Client: The target is a PilZ domain-containing protein from Leptospira, possibly just one domain of it: MSGSPDKQPRSHRYHPGVYADYIIQIEFGLITLHAKIGNISETGICLILNGEDLNMTESVYGSVIEKKSGKRIEFEGDIIWVGEETIDDKIRFVYGLKFREPLILTESLVLINLSLQDP

The starting nanobody, numbered sequentially along its chain: QVQLVESGGGLVQAGDSLTLSCAASGRTSSTAAMGWFRQHPGKEREFVASIIWSNGSTYYADSVKGRFTISRDDVKNMVYLQMNSLKPEDTAVYYCAAGKYWYRDLTEDDVDYWGQGTQVTVSS

Predicted starting complex, target first:
Amino acid sequence: MSGSPDKQPRSHRYHPGVYADYIIQIEFGLITLHAKIGNISETGICLILNGEDLNMTESVYGSVIEKKSGKRIEFEGDIIWVGEETIDDKIRFVYGLKFREPLILTESLVLINLSLQDP
Amino acid sequence: QVQLVESGGGLVQAGDSLTLSCAASGRTSSTAAMGWFRQHPGKEREFVASIIWSNGSTYYADSVKGRFTISRDDVKNMVYLQMNSLKPEDTAVYYCAAGKYWYRDLTEDDVDYWGQGTQVTVSS
């Protein structure tokens, strides 16, 4: 079997609008990169970038930021997969990160994730 | 679809160098990574080296670090494996590999496209 479910990106489950209240900041030395959430769980996140390359050999540091409240959750993770996907008719670079420590998701993120599951 | 054709294999003596080449066709935007696996007699294919196409980042199996170098030519859609300081233990069929996704813990089951393989034999 090519790749396990934990390894493969969930391109068919990307719902860009449902995470619109959130943005991701990636700290990269003196440079701050912005990304959108492809999906998120307590153990990992799929980052959607416009074309910036992440350093694949080092940990990625960043924050999940709720735009309205300014609440942020800091994370450190390792890139475990990379690909290209067509999202909203645009080609995007997507990165799968595994968090080094599980995150405690905000209530709104938990509710968003529950709403994406079928009954 | 992606088609991969390897070349450059052969018989060499221990300590020699050899460069393998892999020509890719149909690759544009359908693959994130290319690389090399090798298969020793009676064993499964093992990872040797990979390169992320978008940024050129390279990764190597511990057994070949410092001796092998993977590189690419974006214009020609070529991937190369420069093998230096060859040992008899490097004797194997070498396969060019490509995948729609790059994985940190890459195994043969993660590969989407394979070449036919090229034999490298290192005599002592």

Consultant: All structures and outcomes here are model predictions, so experiments might show something different.

Client: What happens with Y to D at position 103, in the binder's CDR3?

Consultant: Predicted affinity decreases sharply. The tyrosine lies against target K7 and W81, whereas with aspartate the binder has no reliable placement. A short, charged side chain probably cannot replace a ring beside that tryptophan.

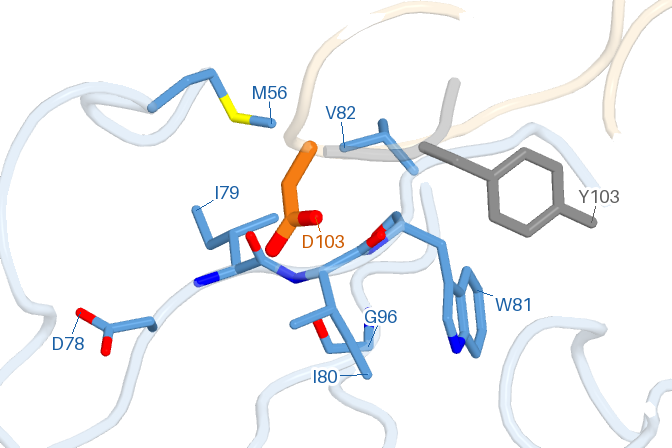
Y to D at position 103, overlaid on the earlier pose near target I80, W81 and V82, with the old side chain gray, the new one orange and target residues blue. Each close-up shows one of several predicted models, with close polar atoms joined by dashes; the description keeps to bonds found in a majority of the models.

Client: And Y to F at position 103?

Consultant: That is predicted to be harmful. The ring remains, yet the binding position becomes uncertain. The missing hydroxyl may matter, although no hydrogen bond from it appears to explain why.

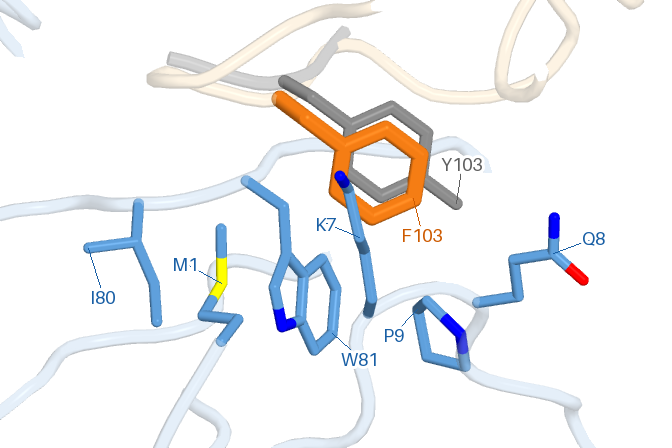
Y to F at position 103, with target K7, P9 and W81.

Client: What about N to W at position 55, in CDR2?

Consultant: The modelled interaction gets stronger, making this the best design so far. Asparagine touches only target D53, while tryptophan also reaches V82, F93 and Y95. Its broad ring likely covers a hydrophobic patch that the small amide leaves open. Binder S54 also gains a hydrogen bond to target E84.

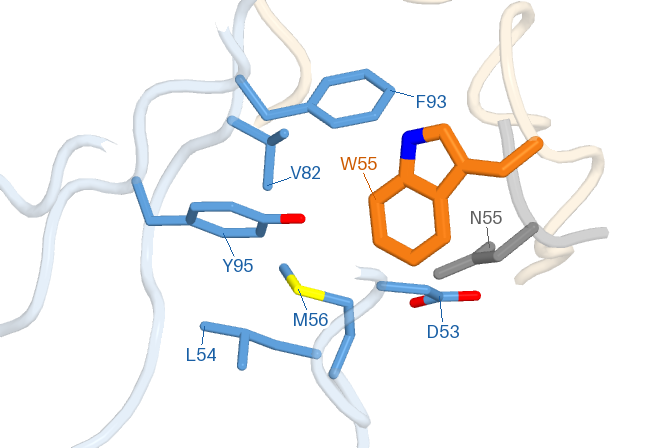
N to W at position 55, with target D53, V82, F93 and Y95.

Client: Keeping that, how does Y to W at position 101 in CDR3 fare?

Consultant: It brings a large predicted loss. Tyrosine nestles against target P9, H12, W81 and G83 and hydrogen-bonds to E85. With tryptophan, no dependable binding arrangement emerges, perhaps because the bulkier ring fits poorly and lacks the hydroxyl.

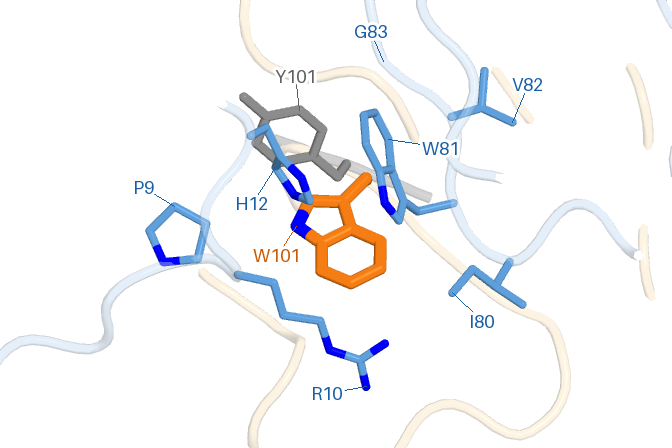
Y to W at position 101, overlaid on the earlier pose near target P9, H12, W81 and G83.

Client: What does E to S at position 108, also in CDR3, do?

Consultant: It is predicted to be helpful and joins W55 in the best design so far. Neither residue has a lasting contact with the target. Binder W55 picks up target G51, but the contacts offer no clear explanation.

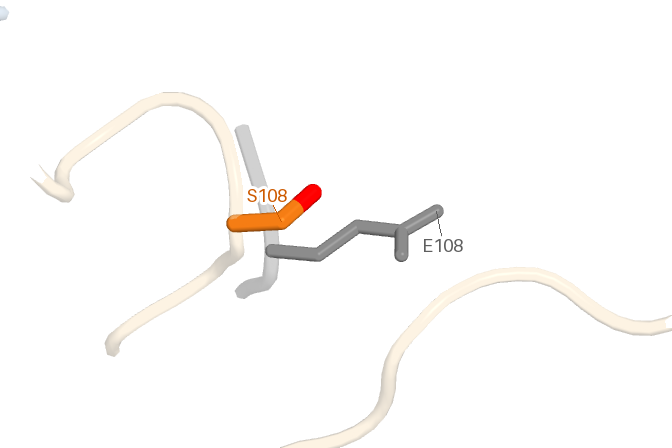
E to S at position 108, with no target residue close enough to draw.

Client: And V to P at position 111, further along that loop?

Consultant: The modelled interaction gets much weaker. Neither side chain steadily touches the target, but binder W102 loses its packing against target W81 and V82, while binder I52 gains contact with V82. Proline restricts the backbone, so it may distort CDR3 from a distance.

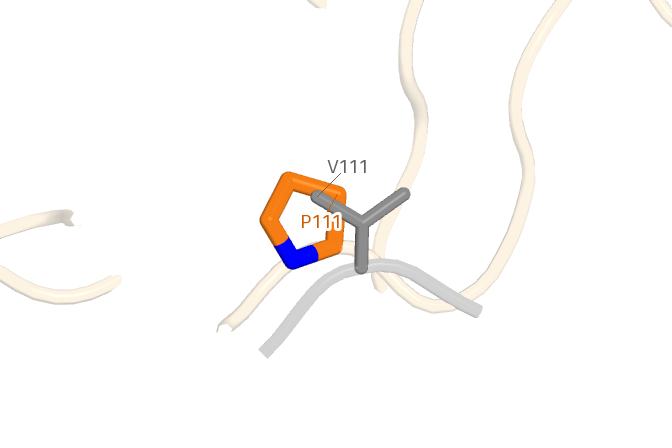
V to P at position 111, with no target residue within drawing range.

Client: How does Y to F at position 103 behave with W55 and S108 present?

Consultant: Here the predicted loss is large. Tyrosine rests on target W81, and phenylalanine again leaves the binder's placement in doubt. A ring alone seems insufficient.

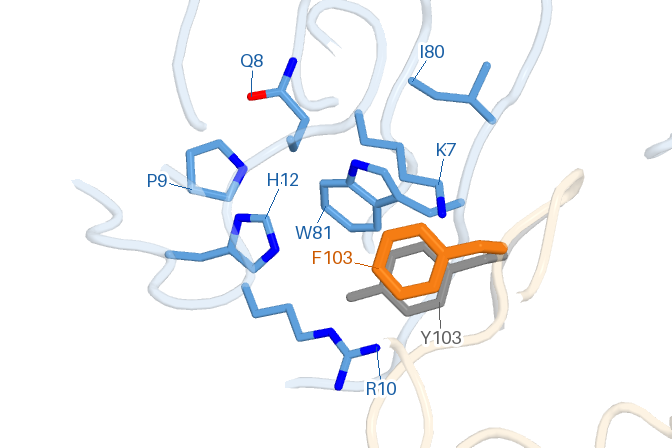
Y to F at position 103, with target K7, P9, H12 and W81.

Client: What about A to F at position 32, in CDR1?

Consultant: Predicted affinity increases, so F32 enters the best design so far. Alanine only grazes target V82, G83 and E84, whereas phenylalanine sits firmly against all three and F93. It probably fills spare room along this strand, where glycine leaves the backbone accessible. Binder Y103 also gains contact with target P9.

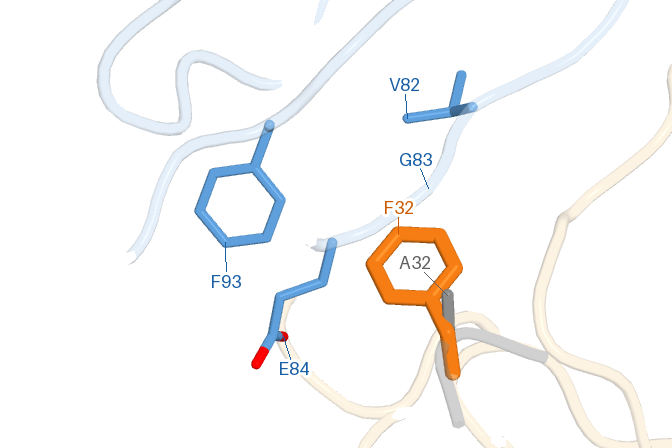
A to F at position 32, with target V82, G83, E84 and F93.

Client: Suppose the design has F to R at position 32 and Y to H at position 101?

Consultant: Together they are predicted to be very harmful. F32 covers target V82 through E84 and F93, while Y101 touches P9 and W81 through G83 and hydrogen-bonds to E85. The variant has no trustworthy placement. Losing two large rings on this strand plausibly costs packing, but the substitutions' effects cannot be separated.

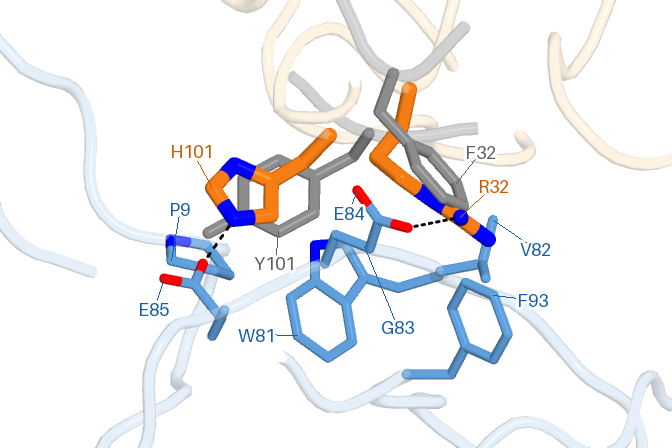
F to R at position 32 and Y to H at position 101, with target W81, V82, E84, E85 and F93.

Client: And S to K at position 54 in CDR2, with D to H at position 110 in CDR3?

Consultant: The pair gives a predicted gain, and both carry into the best design so far. Lysine replaces serine's hydrogen bond to target E84 with a salt bridge and also lies against F93, suiting its charged tip and hydrocarbon stem. Histidine gives up aspartate's salt bridge to target K7 without finding a steady partner, and binder Y103 and D105 lose K7 too. The new contacts may outweigh those losses, but neither substitution can be credited alone.

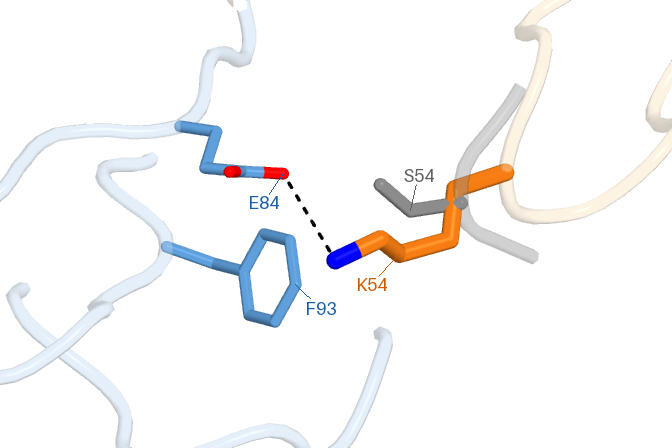
S to K at position 54, with target E84 and F93.

Client: What about Y to L at position 59 in CDR2, plus Y to R at position 103?

Consultant: Predicted affinity decreases. Position 59 has no persistent target contact either way. At 103, tyrosine's packing against target P9 and W81 gives way to arginine brushing Q8, P9, I80 and W81. That looser fit is a plausible cause, though L59 may contribute.

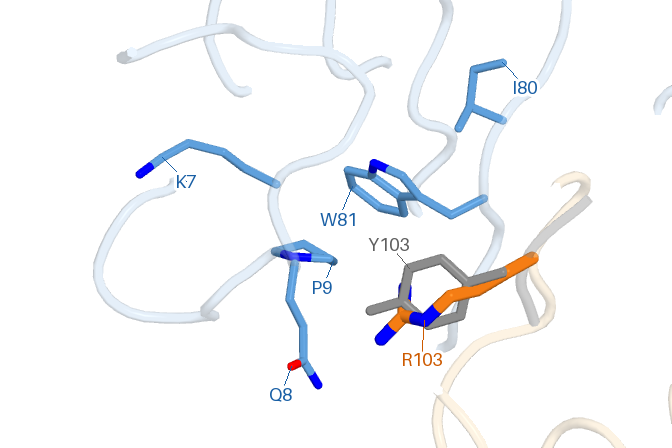
Y to R at position 103, with target Q8, P9, I80 and W81.

Client: How about Y to P at position 101 with Y to L at position 103?

Consultant: The modelled interaction weakens greatly, and the binder's position cannot be pinned down. Both tyrosines contact target P9 and W81, and Y101 supplies a hydrogen bond to E85. Proline and leucine offer neither aromatic faces nor hydroxyls, which likely undermines this patch.

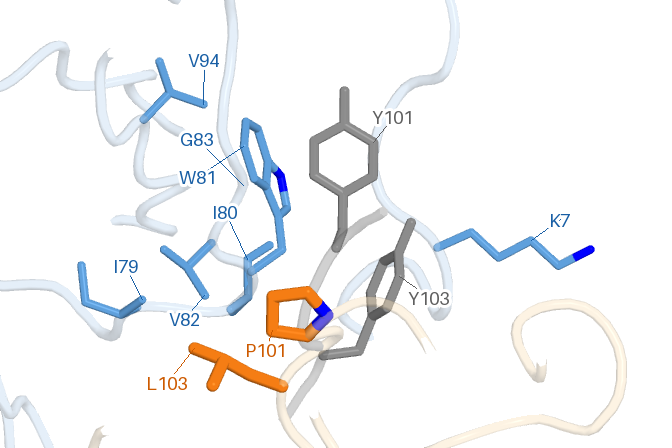
Y to P at position 101 and Y to L at position 103, with target I80, W81, V82 and G83.

Client: And W to G at position 55 with Y to T at position 101?

Consultant: A large predicted loss follows. Glycine gives up tryptophan's contacts with target D53, V82 and F93. Threonine touches Q8 and W81, without tyrosine's wider packing or its hydrogen bond to E85. The salt bridges from binder K54 to target E84 and binder K100 to target E85 vanish, as does binder Y103's contact with P9. Shrinking both side chains seems to loosen their neighbors too.

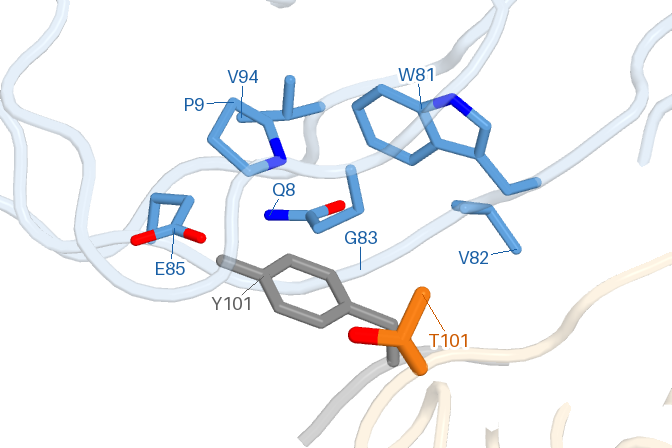
Y to T at position 101, with target Q8, W81, V82 and E85.

Client: What does Y to S at position 103 do?

Consultant: It is predicted to be very harmful. Serine merely skims target Q8, I80 and W81, where tyrosine presses against P9 and W81. Binder Y101 loses target V82, although binder H110 gains Q8. A hydroxyl without the ring appears insufficient as well.

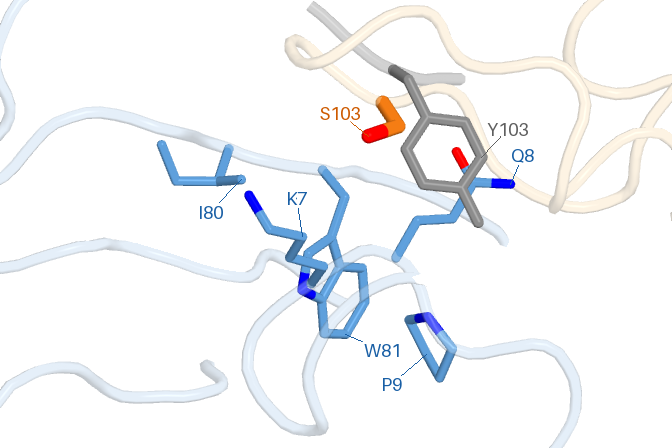
Y to S at position 103, with target Q8, P9, I80 and W81.

Client: And W to Y at position 102, in CDR3?

Consultant: The modelled interaction gets weaker. Tyrosine keeps the packing and backbone hydrogen bond with target V82, but trades contact with W81 for M56. The larger tryptophan probably spans W81 and V82 better.

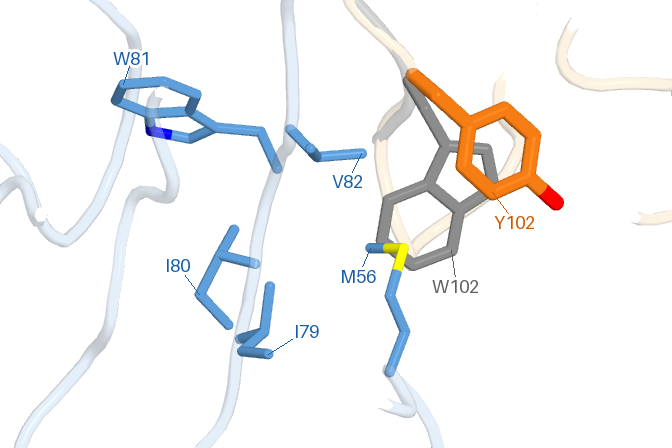
W to Y at position 102, with target M56, W81 and V82.

Client: Which design is best overall?

Consultant: The one with F32, K54, W55, S108 and H110, which has a confidently modelled interface and a large predicted gain over the start: QVQLVESGGGLVQAGDSLTLSCAASGRTSSTFAMGWFRQHPGKEREFVASIIWKWGSTYYADSVKGRFTISRDDVKNMVYLQMNSLKPEDTAVYYCAAGKYWYRDLTSDHVDYWGQGTQVTVSS

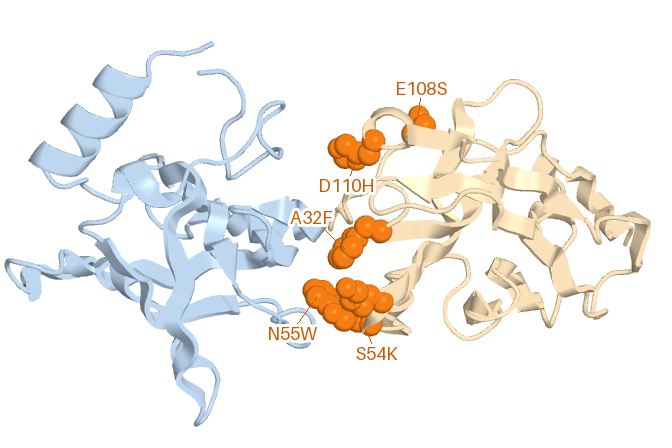
The final complex, with the target pale blue, the binder pale orange and side chains that differ from the start as orange spheres.

Client: So what does this target want from a binder?

Consultant: The predictions favor a CDR3 lying along the target stretch from I79 to E85. Binder W102 and R104 form backbone hydrogen bonds with target V82 and I80, and R104 also bonds to the backbone of I79. Tryptophan is preferred over tyrosine at 102. Tyrosines at binder 101 and 103 cover target P9 and W81, with Y101 hydrogen-bonding to E85.

Beside that core, they favor large aromatics at binder 32 and 55, against target V82 and F93. Lysines at binder 54 and 100 complement target E84 and E85, though neither is tested alone, and the salt bridge to target K7 appears dispensable in that setting. Serine is preferred over glutamate at binder 108, for unclear reasons. The predictions argue against proline at binder 111 and against replacing Y101 or Y103, even with another aromatic.